Target, the thiamine biosynthesis protein ThiS from Desulfosarcina: MVYLDDIAIAWQEGMTVADLLDDVAADYHYAVVKLDGRLVSRPHFASTPVTDGSRIVPLPMIAGG

Starting binder, a 119-residue nanobody: QVQLVESGGGLVQAGGSLRLSCAASGSISSGNIMGWYRQAPGKQRELVAAITYRGSTYYADSVKGRFTISRDNAKNTVYLQMNSLKPGDTAVYYCNLYLLGPDGTERYWGQGTQVTVSS

Computed backbone of the complex, before any changes:
Amino acid sequence: MVYLDDIAIAWQEGMTVADLLDDVAADYHYAVVKLDGRLVSRPHFASTPVTDGSRIVPLPMIAGG
Amino acid sequence: QVQLVESGGGLVQAGGSLRLSCAASGSISSGNIMGWYRQAPGKQRELVAAITYRGSTYYADSVKGRFTISRDNAKNTVYLQMNSLKPGDTAVYYCNLYLLGPDGTERYWGQGTQVTVSS
Repeated sequence: MVYLDDIAIAWQEGMTVADLLDDVAADYHYAVVKLDGRLVSRPHFASTPVTDGSRIVPLPMIAGG
Repeated sequence: QVQLVESGGGLVQAGGSLRLSCAASGSISSGNIMGWYRQAPGKQRELVAAITYRGSTYYADSVKGRFTISRDNAKNTVYLQMNSLKPGDTAVYYCNLYLLGPDGTERYWGQGTQVTVSS
């Protein structure tokens, strides 16, 4: 499985960050996510694979610090 | 602001069934995940089942094959059908709504509904 924050979601072979965000209907809501501690920007969502056990944290577009 | 109202808990004999419901009201975007957590006395709250907006489901290993999560997006309502209940399923069950909005994420929790399974 894959973790969006602390929520487990079914992982499928070949799943990308774009696929994950589409599954929750948030595919156009974020410009950046944190994938296993590294930042991935939206132009790379469709080309960035998510592995089984990965953790994704959506980041708000406007960070206060 | 979002409010969650849970129902369907109670006392049931082992092997029995219960159906939990949780209705979310307020300003709810399409980007969300709904789920059920549970917490037994002296234990940490654990994720039981979750369902994404488009219908992908997750189940904890301890409930697979016995519990079914479903949702009605038009009503912003999530359901948990619990079959073949065991005493180990005894816990307070909490509905959870995780909103994934463009300005950030938010979490909402229900008040909890007690499920007690007698042997």

The site combines the target's strand residues L4 and I7 to I9, a helical stretch at D22 to V24, and loops carrying D5, D6, H29 and Y30. The nanobody's CDR1 and CDR2 meet the helix and strand, while CDR3 reaches the loops. Numbering runs sequentially along each chain, without an antibody scheme. Every structure here, and every gain, loss or tie, is computed rather than measured.

The first mutant combines Y53D, Y58D and L100Y, and predicted binding is greatly reduced. In the starting design, our initial baseline, these positions rest against target V24 and A25, M1 and A8, and L4, V24 and Y30, respectively. The mutant has no reliable pose. Two new carboxylates facing an acidic target may be costly, but the three replacements cannot be separated.

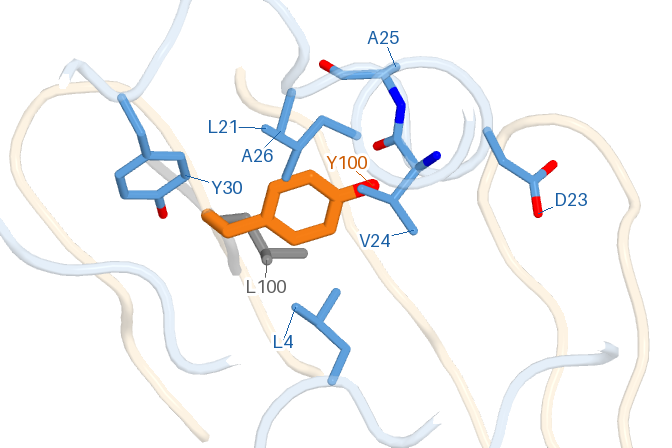
L100Y, with the mutant laid onto the earlier pose, near target L4, V24 and Y30 (old side chain gray, new one orange, target residues blue). Here and below, any dashes link polar atoms that lie close in one sampled model; only those that persist from model to model count as bonds in the text.

R54G is disfavored by the calculation. The CDR2 arginine lies along target D22 and D23, forming a salt bridge with D22 and hydrogen bonds to the backbone of both. With glycine the complex becomes uncertain, probably because both the complementary charge and the packing are gone.

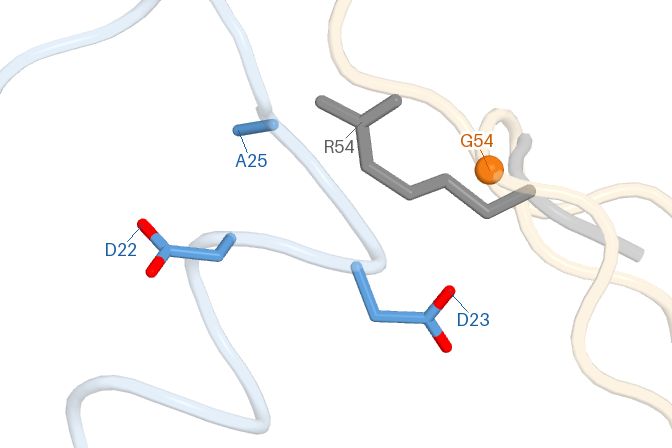
R54G beside target D22, D23 and A25.

L100E is predicted to weaken binding. This CDR3 leucine sits against the greasy surface of target L4, V24 and Y30, where a carboxylate would shed water with little compensation. That is an inference, since the mutant cannot be placed with confidence.

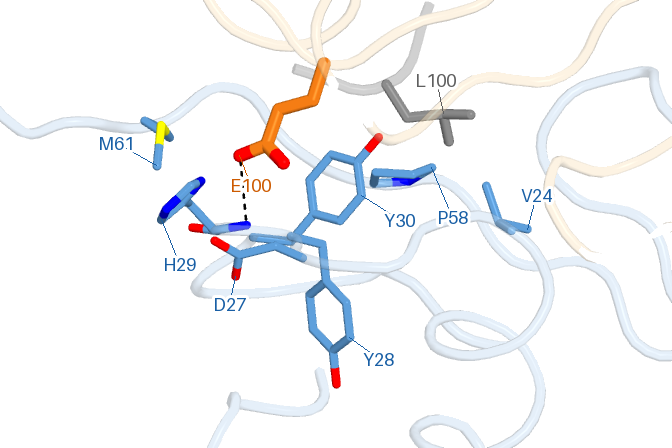
L100E near target V24, H29 and Y30.

With S56T and Y58N in CDR2, predicted binding is improved. Threonine keeps the serine's hydrogen bond to target D23 and adds contact with A10. Asparagine still touches target M1, but trades the ring's packing on A8 for a hydrogen bond to its backbone, a natural fit for an amide beside a strand. Binder G31 also gains a backbone bond to target A25, while binder R107 leaves target I7. Either replacement could be responsible, and both enter the baseline.

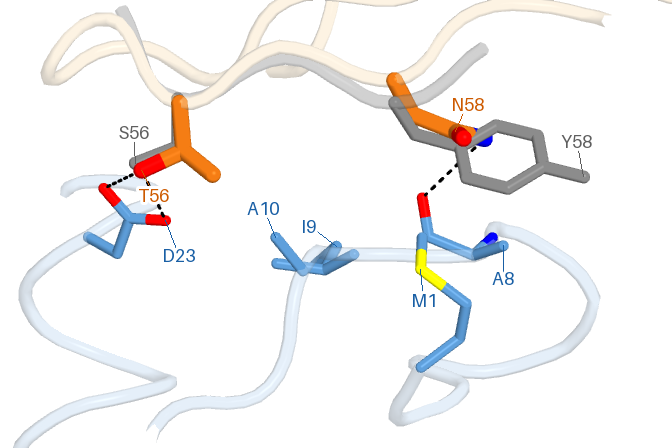
Y58N and S56T with target M1, A8, A10 and D23.

The calculation disfavors T105K in CDR3. Where threonine only grazes target D5 and Y30, lysine makes salt bridges to D5 and D6. However, two backbone hydrogen bonds disappear, from binder L100 to target H29 and from binder P102 to target M61. The new charge pairs seem to come at the expense of the loop's seating.

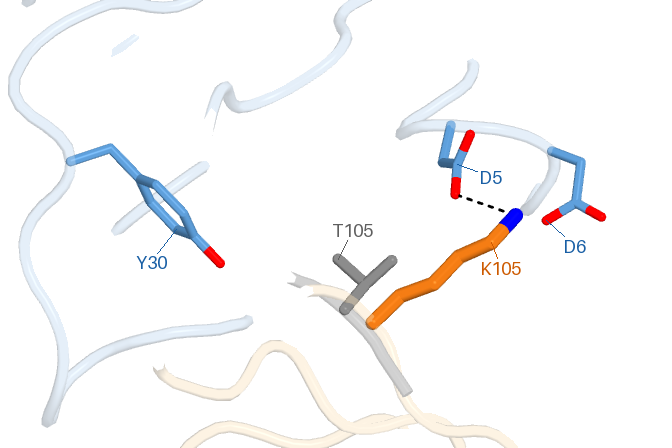
T105K near target D5, D6 and Y30.

Pairing P102V with T105K also reduces predicted binding. Valine packs against target Y28 and M61 without the proline's backbone bond to M61, and the lysine now merely brushes target D5. Binder L100 again loses its bond to target H29.

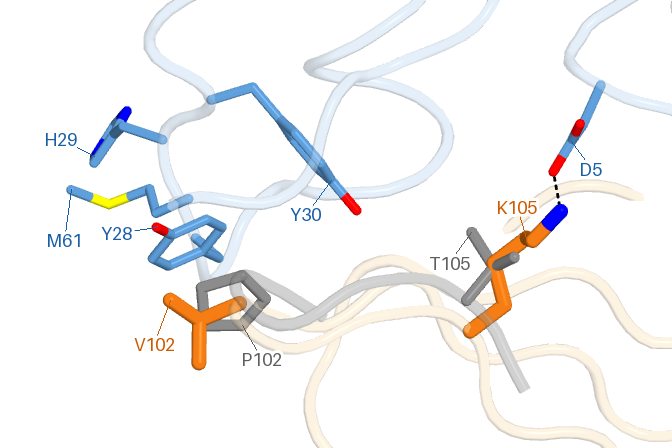
P102V and T105K with target D5, Y28 and M61.

G31F with Y53K is predicted to weaken binding. In CDR1, phenylalanine makes no lasting contact where glycine bonded to the backbone of target A25. The lysine finds a salt bridge with target D27 but gives up the tyrosine's packing on V24. Binder N32 and R54 also lose backbone-to-backbone bonds with the helix, suggesting a disturbed fit that one ion pair does not repay.

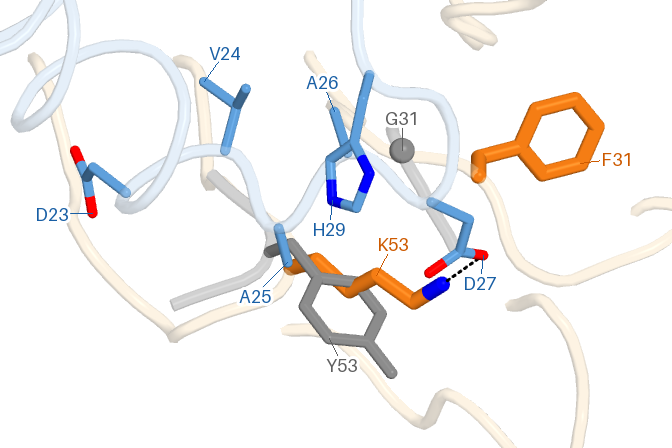
Y53K and G31F near target V24, A25 and D27.

Y53G, Y98D and L100F together leave predicted binding essentially unchanged. Glycine gives up the packing on target V24 and A25, and aspartate loses the tyrosine's hydrogen bond to D5 while still touching I7. Phenylalanine spreads over target L4, I7, V24 and A25, and the pose shifts, bringing binder S29 and S30 to target D27. These gains may offset the losses, but the baseline stays.

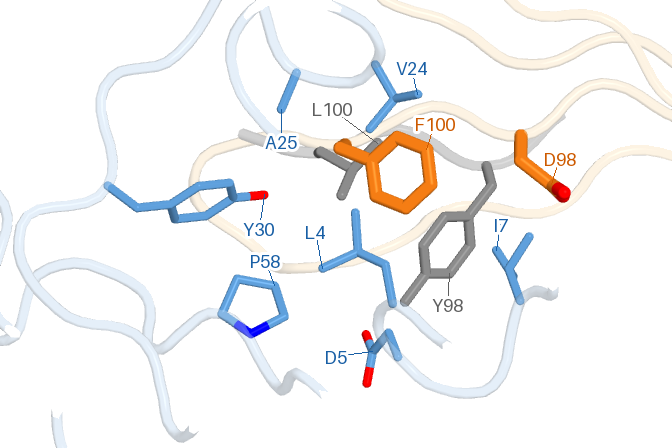
L100F and Y98D with target L4, D5, I7 and V24.

S29D makes no appreciable difference to predicted binding. This CDR1 serine has no stable target contact, and aspartate only skims target H29, as suits a peripheral position. A new backbone bond between binder Y53 and target D23 brings no evident benefit.

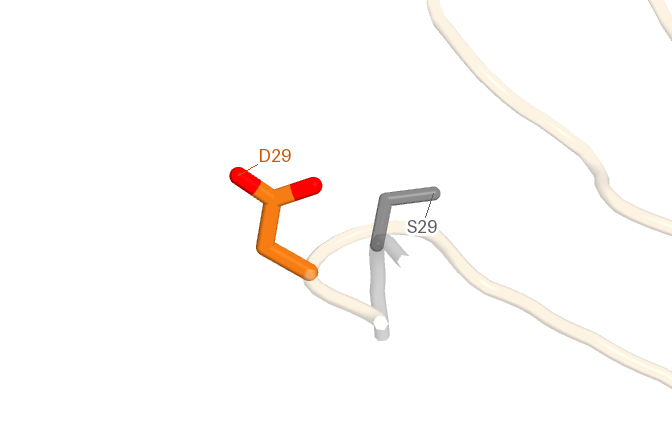
S29D, with no target residue close enough to be drawn.

For S30V with Y98M, predicted binding is reduced. Valine reaches target D27 from a position that made only glancing contacts. Methionine packs against target L4, D5 and I7 but cannot replace the tyrosine's hydrogen bond to D5. The backbone bonds from binder G31 to target A25 and binder L100 to target H29 go too, and new contacts elsewhere in CDR3 apparently fall short of compensating.

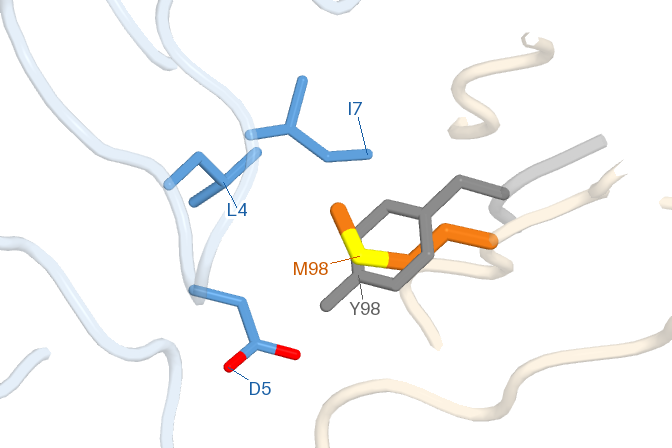
Y98M against target L4, D5 and I7.

G31N with T56S is disfavored by the calculation. It removes the glycine that bonds to target A25 and the threonine methyl near target A10. Either loss could matter, and without a dependable pose the contacts cannot tell us which.

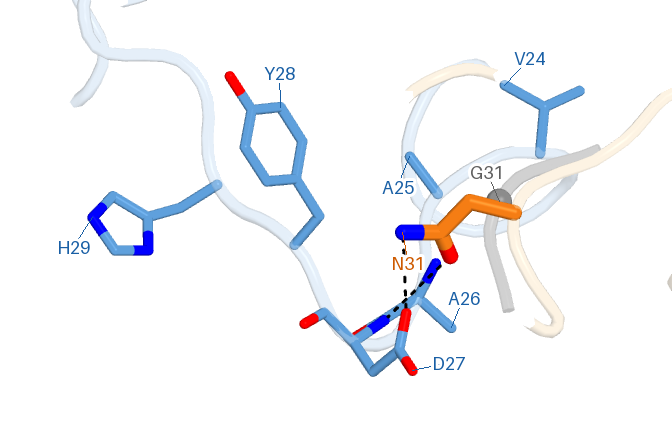
G31N beside target V24 through H29.

Predicted binding holds level with N32F, T57L and G101H. Positions 32 and 101 keep their hydrogen bonds to target V24 and Y30, and position 57 still only grazes A10. Those bonds use the binder's main chain, which plausibly explains why such different side chains are tolerated. Nearby contacts reshuffle, and the baseline is retained.

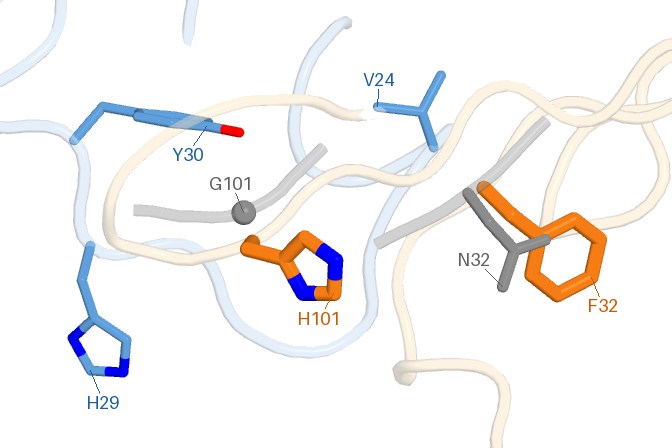
G101H and N32F with target V24, H29 and Y30.

T52Q, G55H and N58W, all in CDR2, are predicted to weaken binding severely, and no trustworthy pose remains. Binder T52 normally nestles among target I9, D23 and V24, hydrogen bonding to both the side chain and backbone of D23. Binder N58 bonds to the target strand, while G55 makes no steady contact. Three larger residues may crowd this close fit, though none can be blamed individually.

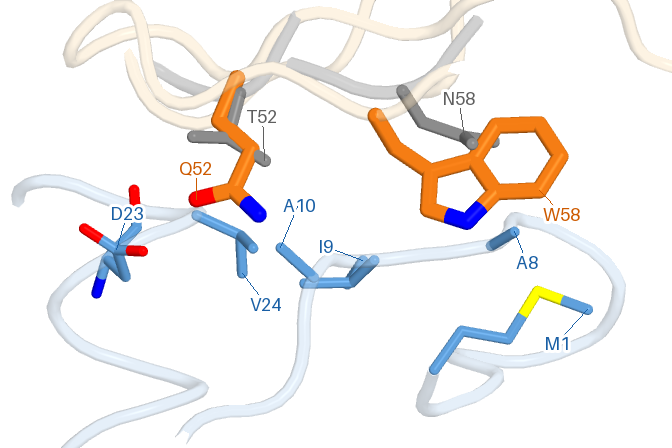
T52Q and N58W near target A8, I9, D23 and V24.

I33V, P102I and D103S are neutral in the calculation. The smaller valine still covers target I7 and V24. Isoleucine keeps the backbone bond to target M61 and adds packing on H29, while position 103 remains at the fringe of target P60. The main contacts survive, but nothing is carried forward.

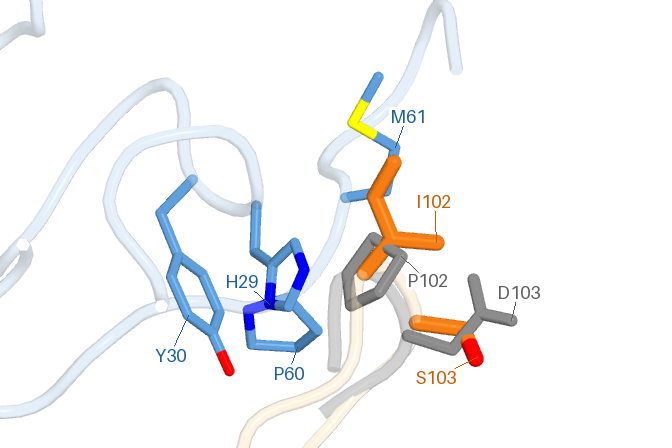
P102I and D103S near target H29, P60 and M61.

With P102V, G104K and T105K, predicted binding is greatly improved. Valine now packs against target H29 while preserving the backbone bond to M61. K105, in place of the lightly touching threonine, lies along target D5 and P60, forms a salt bridge with D5 and hydrogen bonds to the backbone of P58. Binder L100 gains contact with target A26 and a backbone bond to Y30.

Only G104K distinguishes this mutant from the disfavored P102V and T105K pair, so it makes the difference in this setting. Yet K104, like the glycine, scarcely reaches target P60. Its effect is presumably indirect, through the shape of the loop or added positive charge near an acidic surface. All three replacements join the baseline.

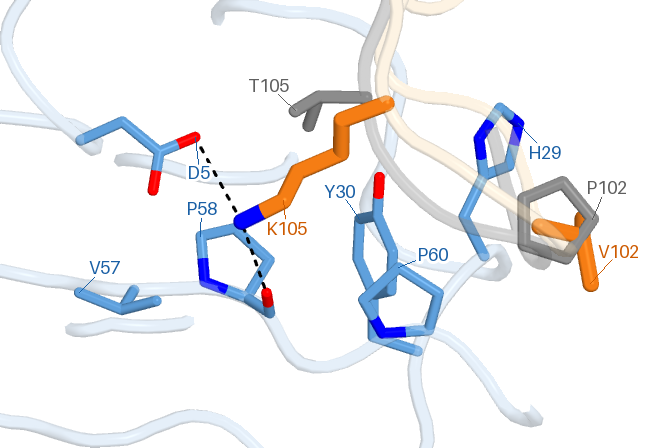
P102V and T105K with target D5, H29, P58 and P60.

R107H, at the end of CDR3, is predicted to strengthen binding and is kept. The arginine's salt bridge with target D6 becomes a histidine hydrogen bond, and binder L100 loses packing on target A26 and Y30. The contacts do not explain this gain, although a shorter side chain may fit better beside the remodelled loop.

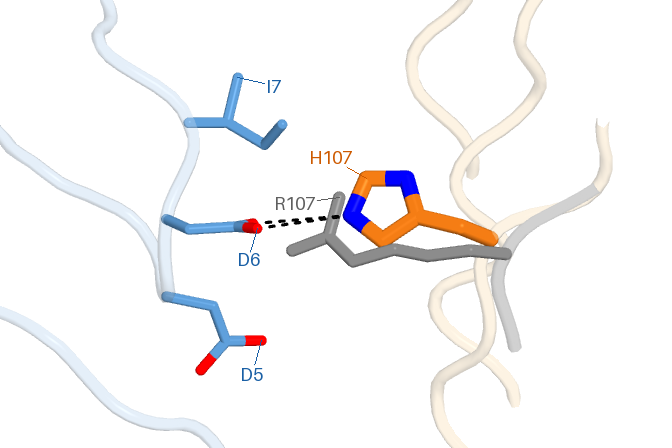
R107H near target D5, D6 and I7.

The best design carries S56T, Y58N, P102V, G104K, T105K and R107H. Its modelled interface is confident, and the calculation favors it by a wide margin over the start.

Final sequence: QVQLVESGGGLVQAGGSLRLSCAASGSISSGNIMGWYRQAPGKQRELVAAITYRGTTNYADSVKGRFTISRDNAKNTVYLQMNSLKPGDTAVYYCNLYLLGVDKKEHYWGQGTQVTVSS

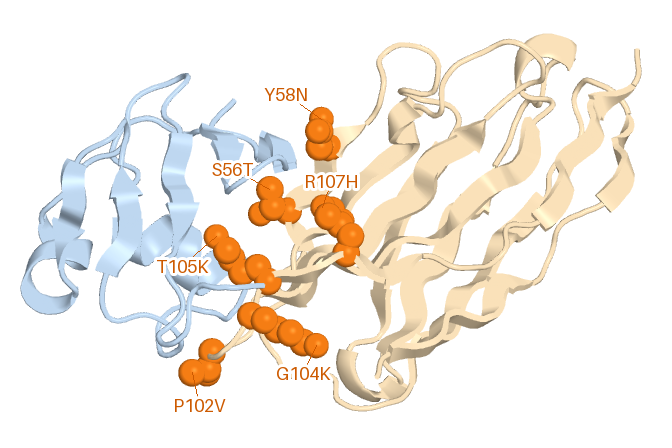
The final complex, with the target pale blue, the binder pale orange and side chains that differ from the start as orange spheres.

The predictions favor a binder that covers this target's hydrophobic patch and pairs with the aspartates and exposed backbone around it. Binder positions 33 and 100 suit nonpolar side chains against target L4, I7 and V24, and Y98 combines packing with a hydrogen bond to target D5. At the helix, the favored arrangement is arginine at binder 54 for target D22, with small hydroxyl residues at 52 and 56 for D23. An amide at binder 58 meets the target's A8 backbone.

In CDR3, the calculation prefers V102, K104 and K105 as a set, with histidine at 107 facing target D6. The main-chain bonds from binder 100 to 102 onto target H29, Y30 and M61 appear worth preserving. It argues against a carboxylate at binder 100, stripping the side chain from 54 and, less certainly, enlarging G31 or several CDR2 residues at once. An added salt bridge is not enough in these models when the neighboring backbone bonds are lost.